User: A phenylalanine on one of the target's helices, with a proline and leucines nearby, offers a binder an aromatic ring to lean on. The protein is the tRNAHis guanylyltransferase catalytic domain-containing protein of Ignicoccus hospitalis, possibly just one domain of it.

Target sequence: MRVEGPVIVRMDGVSFGKYSKLLGKHRDERLHNALVSSAKELVEYYSCDSAYVSSDEVSVYCKLPPFGGRVEKLVSVFSSFLGSHFSVKVSPLPPGWFDGRVVLAGDWKAYVMWRLKVTVCNYASSVARKPCSQALKEVRLPPEAFGTLLERVEVLKKGYTR

Starting minibinder, 74 residues: MEKNKDKKKKKKKIKKKMEKAHKQLDELYEKAYEIREDSSDDDEKVVDAVEKLEEEARKIRLKFVRLMLELEEM

How are substitutions judged?

Model: All structures and binding effects here are computed from models of the complex, not measured. Each candidate is built from and compared with the incumbent, the best design so far. Residues numbered up to 74 are the binder's, and those above 100 are the target's.

User: Take H22->M, D38->N and E56->K. H22, on the binder's first helix, rests against K109 and M113; the other two make no lasting contact.

Model: This candidate ranks better and becomes the incumbent. M22 keeps both partners, while N38 and K56 stay off the target. Methionine may suit this greasy patch, but the other two substitutions also make the binder more positive, so credit is uncertain. Hydrogen bonds to the target's G159, Y160 and T161 disappear.

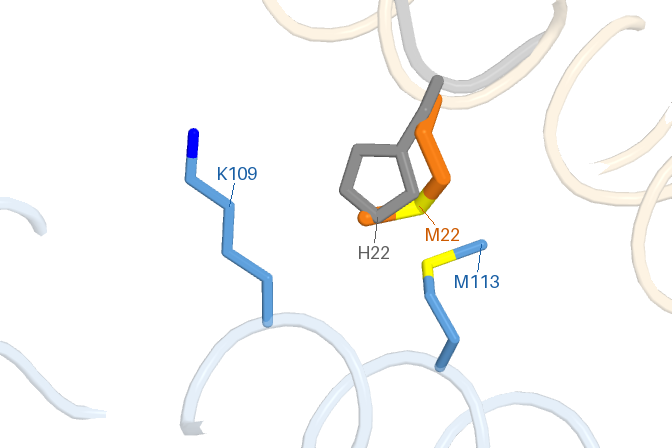
H22->M beside K109 and M113, with the old side chain gray, the new one orange and target residues blue. Here and below, any dashes link polar atoms that lie close in one sampled model; the text follows the consensus of the predictions, so the two can differ.

User: What about Y33->P, L62->N and M68->Q? Y33 grazes V153. On the second helix, L62 lies against L141 and F146, and M68 against M113 and K117.

Model: The predicted effect is strongly negative, and the model cannot place the binder reliably. Proline may disrupt the first helix, while two amides replace hydrophobic contacts.

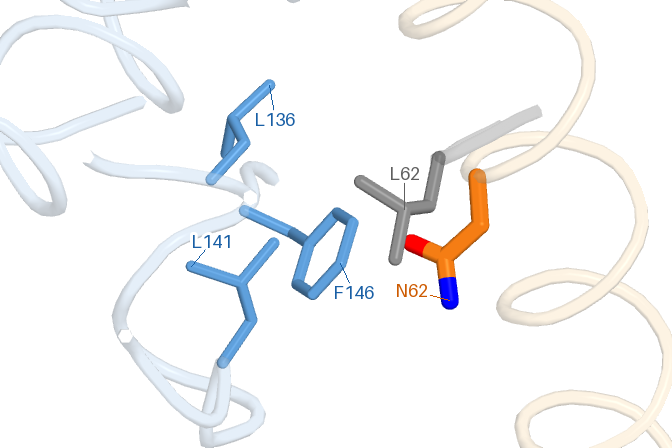
L62->N overlaid on the incumbent's pose, near L136, L141 and F146.

User: And D26->V, V65->R, E72->K and E73->D? D26 and E72 form salt bridges with K109 and K117 respectively, V65 touches L116 and K117, and E73 hydrogen-bonds to S133.

Model: It ranks far worse, with no trustworthy arrangement. Both lysines lose their acidic partners, and new positive charges near K117 probably add repulsion.

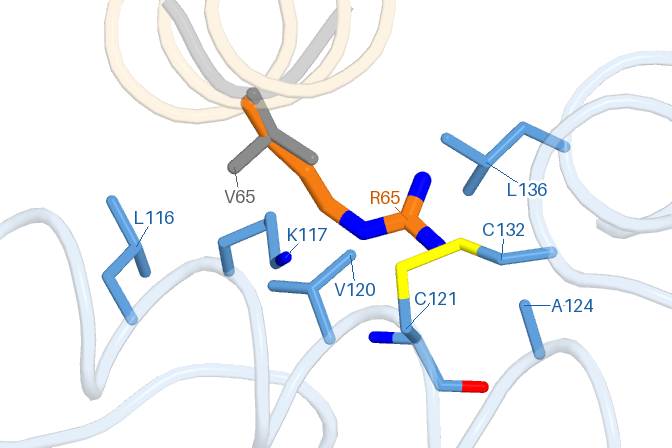
V65->R overlaid on the incumbent's pose, near L116, K117 and V120.

User: Next come D26->E, R58->D, F64->V and L69->W. D26 pairs with K109, R58 lies along P143 and F146, F64 meets M113, and L69 meets C121.

Model: A large predicted loss, with the docking left uncertain. Aspartate lacks arginine's long stem for covering a ring, valine offers M113 less surface, and tryptophan may crowd C121.

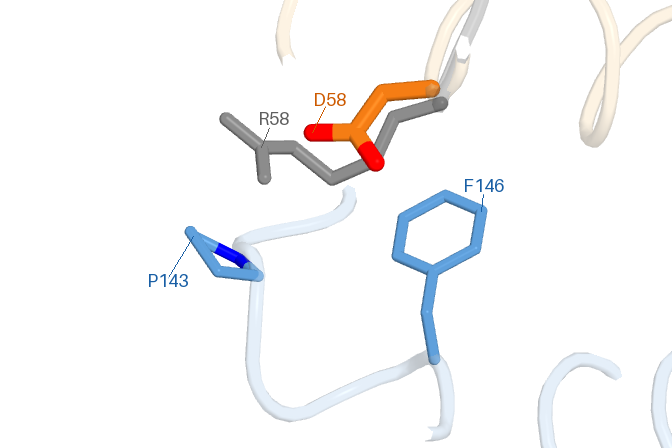
R58->D overlaid on the incumbent's pose, beside P143 and F146.

User: Suppose D26->F, R58->K and F64->L, changing the partners of K109, of P143 and F146, and of M113.

Model: By the model, this candidate is much less likely to bind, and no dependable complex emerges. Losing the salt bridge could be responsible, though the milder-looking substitutions cannot be cleared.

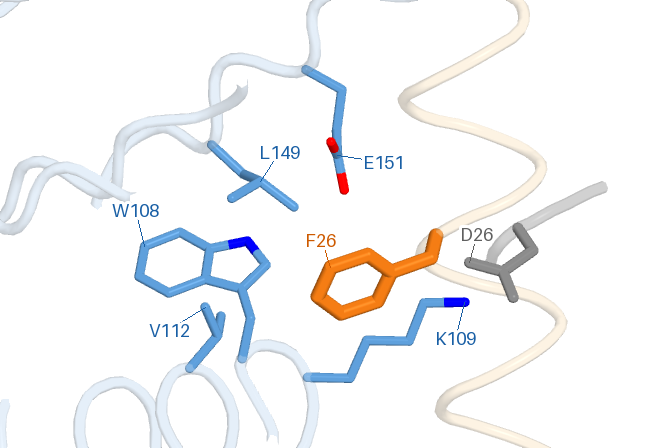
D26->F with W108, K109 and V112 nearby.

User: How about R58->K with L62->A and E72->N? R58 and L62 share F146, and E72 pairs with K117.

Model: These are predicted to impair binding severely, leaving the binder's position unresolved. Alanine probably leaves a gap over L141 and F146, and asparagine cannot form a salt bridge.

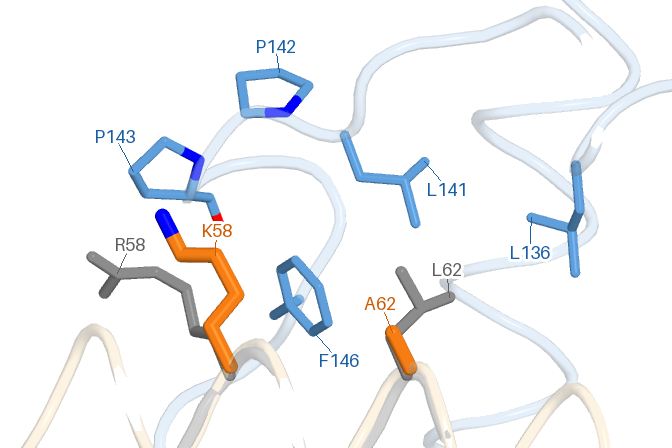
R58->K and L62->A overlaid on the incumbent's pose, near L141, P143 and F146.

User: Consider L62->N, V65->W, E72->V and E73->N. The old residues contact L141 and F146, L116 and K117, K117 again, and S133, in that order.

Model: The candidate ranks far worse and has no convincing placement. Tryptophan may not fit valine's space, and both acids near the helix's end are gone.

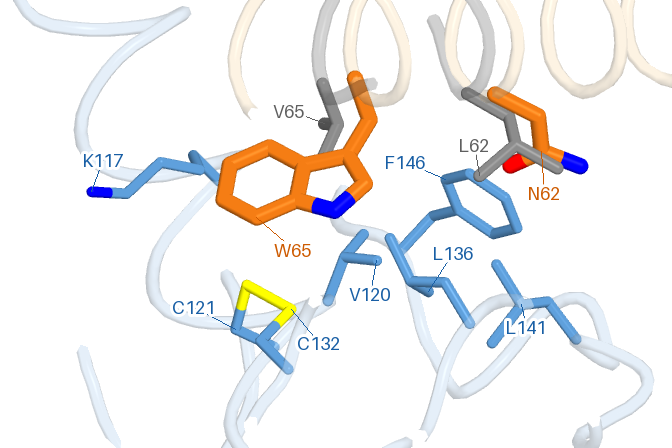
V65->W and L62->N overlaid on the incumbent's pose, near K117, V120, L141 and F146.

User: What of F64->I, L69->F and E72->S, where the present residues touch M113, C121 and K117 respectively?

Model: The predicted effect is heavily negative, without a credible fit. Plausible causes include less cover for M113, too much bulk beside C121 and the missing salt bridge.

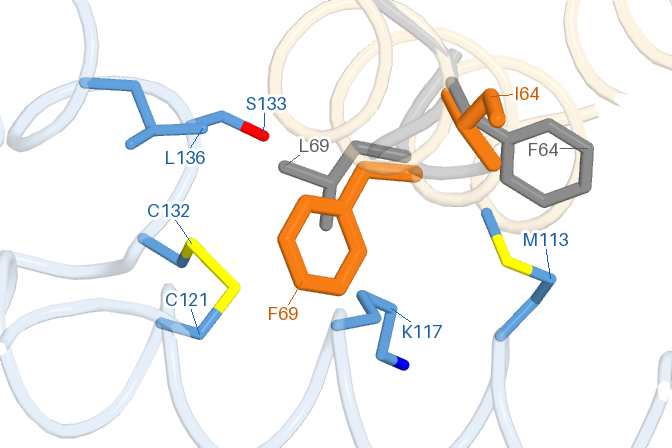
L69->F and F64->I overlaid on the incumbent's pose, near M113, C121 and C132.

User: Now Y33->R, R61->Q, F64->W and L69->V. Y33 brushes V153, and R61 lies on L116 and F146 while hydrogen-bonding to the G147 backbone. F64 touches M113, and L69 touches C121.

Model: A predicted gain, so all four carry forward in the new incumbent. The binder shifts, and R33 forms a salt bridge with E151. Q61 keeps the packing without the hydrogen bond, W64 covers M113, and V69 sits against S133. E72 stops packing against K117 but retains its salt bridge. The new charge pair, the broader ring and the smaller residue at 69 could each help; none is tested alone.

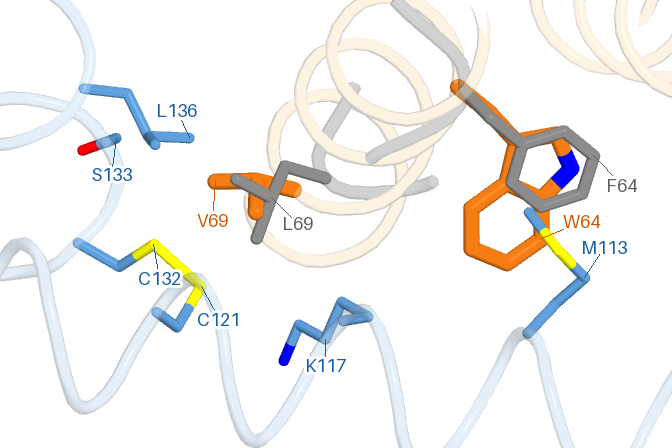
L69->V and F64->W among M113, K117, C121 and S133.

User: From there, what about D26->Q, R36->Y, E37->M and M68->K? D26 pairs with K109 and R36 now with E151, while E37 only skims V153 and M68 only skims K117.

Model: It ranks worse. Q26 packs against K109 and hydrogen-bonds to it, Y36 grazes K157, M37 finds no partner, and K68 lies against K117. Giving up two salt bridges and bringing like charges together probably outweighs the new contacts.

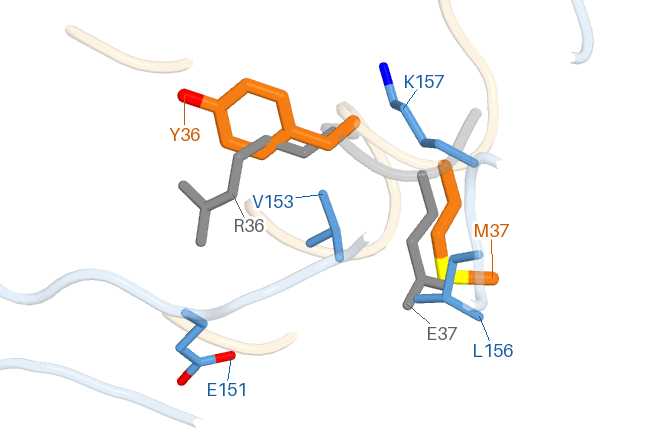
E37->M and R36->Y near E151, V153 and K157.

User: And S39->D, R58->F, L62->M and R66->K? S39 is in a loop away from the target. R58 covers P143 and F146, L62 covers L141 and F146, and R66 hydrogen-bonds to the L136 backbone.

Model: The predicted loss is large. D39 stays clear, M62 keeps leucine's partners, and V69 gains L136. However, F58 touches only F146, and K66 merely brushes L136. The lost proline contact and hydrogen bond may matter, but the contacts hardly explain so steep a drop.

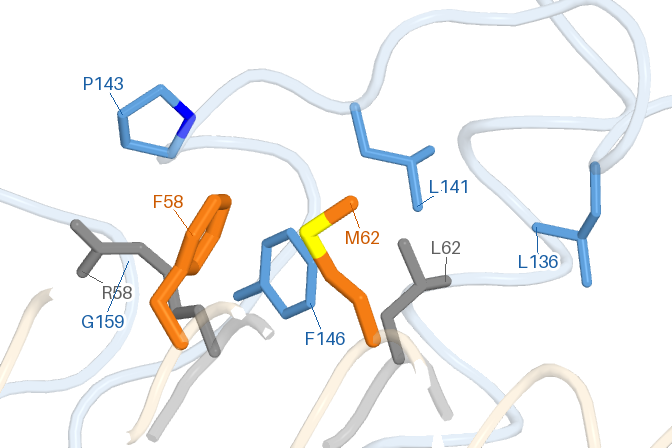
L62->M and R58->F beside L136, L141, P143 and F146.

User: Take R36->K, E37->R and K59->A. R36 pairs with E151, E37 grazes V153, and K59 has no steady partner.

Model: It ranks about level, and the incumbent stays. K36 loses the salt bridge, R37 rests on L156, and A59 remains out of contact. R36's bridge seems dispensable, perhaps because R33 also serves E151.

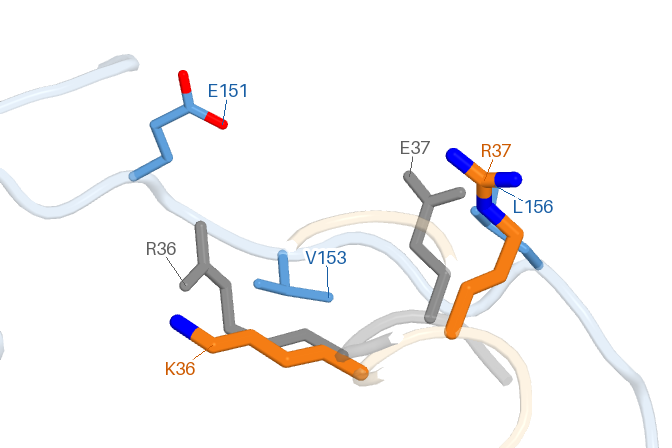
E37->R and R36->K near E151, V153 and L156.

User: What happens with R66->Q, M68->P and E73->Q? R66 bonds to the L136 backbone, M68 lightly touches K117, and E73 bonds to S133.

Model: Binding is predicted to be greatly impaired. Q66 just brushes K117 and L136, while P68 and Q73 make no lasting contact. The binder shifts: M18 reaches A110 and M113, and W64 bonds to the M113 backbone, but V69 leaves S133 and E72 loses its salt bridge. Proline probably distorts this end of the helix.

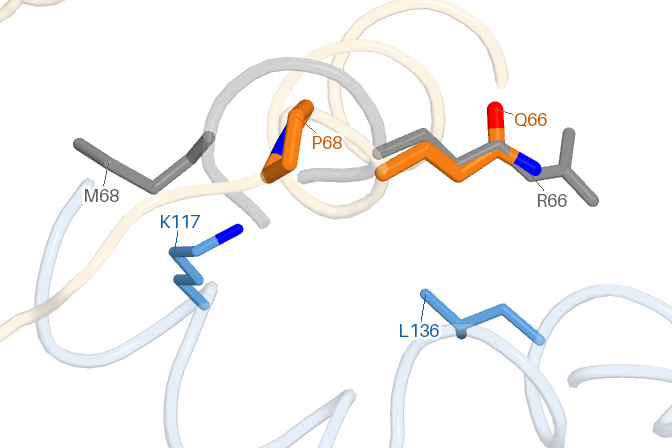
R66->Q and M68->P near K117 and L136.

User: Next are R36->Y, Q61->Y, L62->F and E73->R. R36 pairs with E151, Q61 touches L116 and F146, L62 touches L141 and F146, and E73 bonds to S133.

Model: This ranks far worse, and the model settles on no clear complex. Two adjacent aromatic rings may overcrowd the surface around F146.

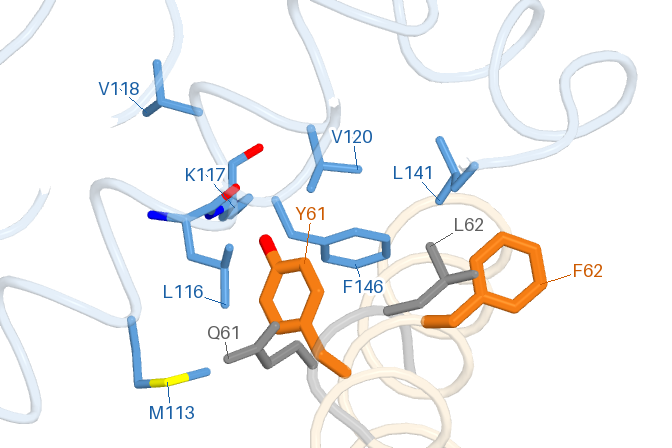
Q61->Y and L62->F near L116, V120, L141 and F146.

User: How about R36->K and E37->R with E72->D? The old residues pair with E151, skim V153 and pair with K117, respectively.

Model: The predicted effect is roughly neutral, so the incumbent remains. Neither K36 nor R37 holds a contact, R33 now also packs against E151, and D72 preserves the bridge to K117. That suggests charge matters more than length at 72.

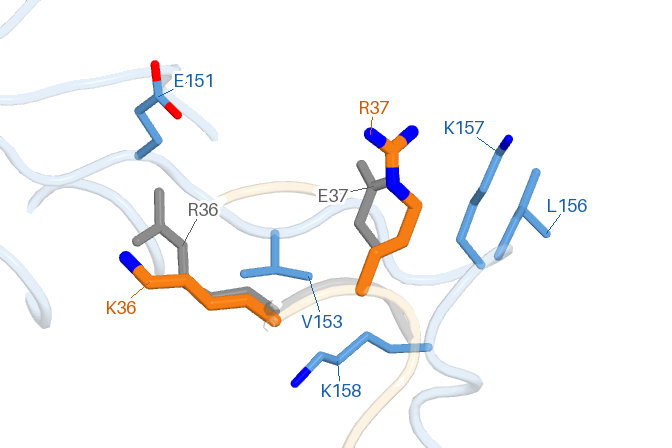
R36->K and E37->R near E151, V153 and L156.

User: Suppose L25->Y, R66->P, V69->D and E72->F, replacing contacts with M113, the L136 backbone, S133 and K117 in turn.

Model: The model finds it far less likely to bind and gives no reliable orientation. A mid-helix proline, a charge in a largely nonpolar spot and a lost salt bridge are all suspects.

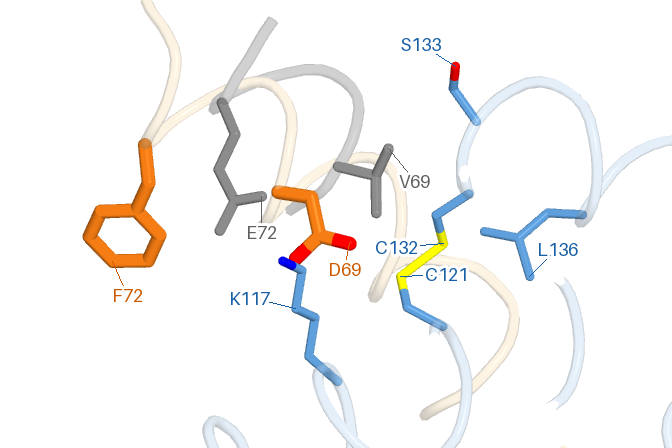
V69->D and E72->F overlaid on the incumbent's pose, near K117, C121 and S133.

User: And E37->D, R58->I, L62->E and R66->Q? E37 grazes V153, R58 and L62 flank F146, and R66 bonds to the L136 backbone.

Model: A large predicted loss, with the placement in doubt. Burying glutamate against L141 and F146 is probably costly, and both arginines give way to shorter side chains.

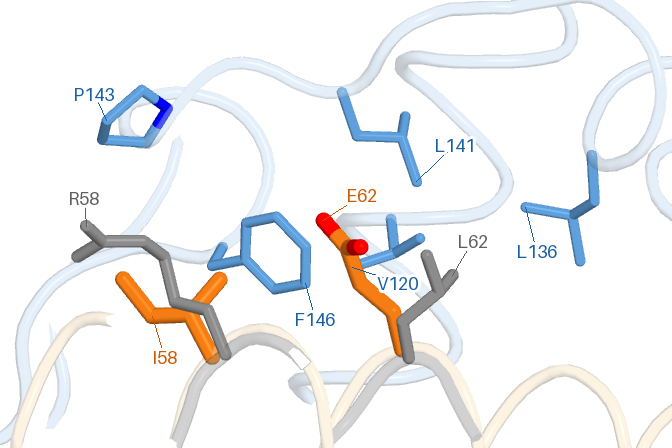
L62->E and R58->I overlaid on the incumbent's pose, near L141, P143 and F146.

User: What about R36->V, Q61->V, V65->Y and R66->Y? R36 pairs with E151, Q61 lies on L116 and F146, V65 nestles among L116, K117 and V120, and R66 bonds to the L136 backbone.

Model: It ranks far worse, with no dependable docking. Tyrosine may be too large at 65, as arginine and tryptophan seem to be, although the other substitutions could contribute.

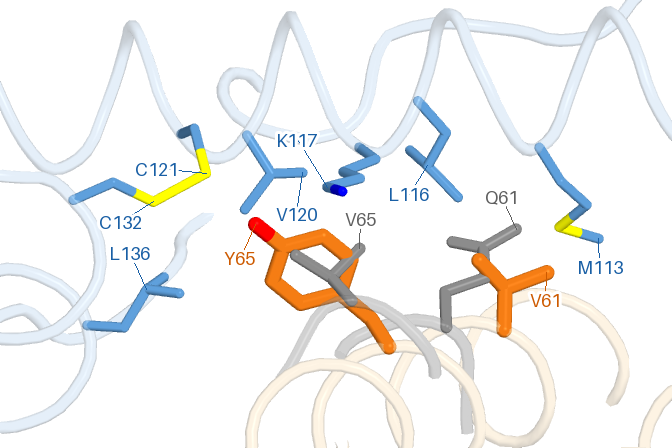
V65->Y and Q61->V near L116, K117 and V120.

User: Which design is best overall, and what does this target want?

Model: The best carries H22->M, Y33->R, D38->N, E56->K, R61->Q, F64->W and L69->V. It ranks better than the start, and its interface is predicted with confidence.

Final sequence: MEKNKDKKKKKKKIKKKMEKAMKQLDELYEKAREIRENSSDDDEKVVDAVEKLEEKARKIQLKWVRLMVELEEM

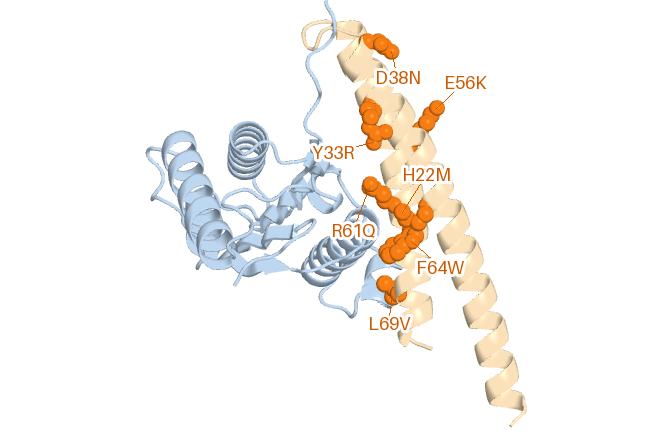
The final complex, with the target pale blue, the binder pale orange and side chains that differ from the start as orange spheres.

Substitutions always come in groups, so preferences at single positions are inferences. The predictions favor a closely fitted second helix: R58 along P143 and F146, Q61 on L116 and F146, L62 over L141 and F146, and a small hydrophobic V65 among L116, K117 and V120. Every candidate that changes 58, 62 or 65 ranks far worse. M113 appears to want broad nonpolar cover from M22, L25 and an aromatic at 64, while 69 suits a compact aliphatic residue.

Around this core, the predictions favor an acid at 26 for K109, either acid at 72 for K117, and arginine at 33 for E151. They also favor keeping the hydrogen bonds from R66 to the L136 backbone and from E73 to S133. Positions 36, 37 and 59 look more tolerant. They disfavor prolines within the helices, polar residues at 62, bulky ones at 65 or 69, and positive charges facing K117.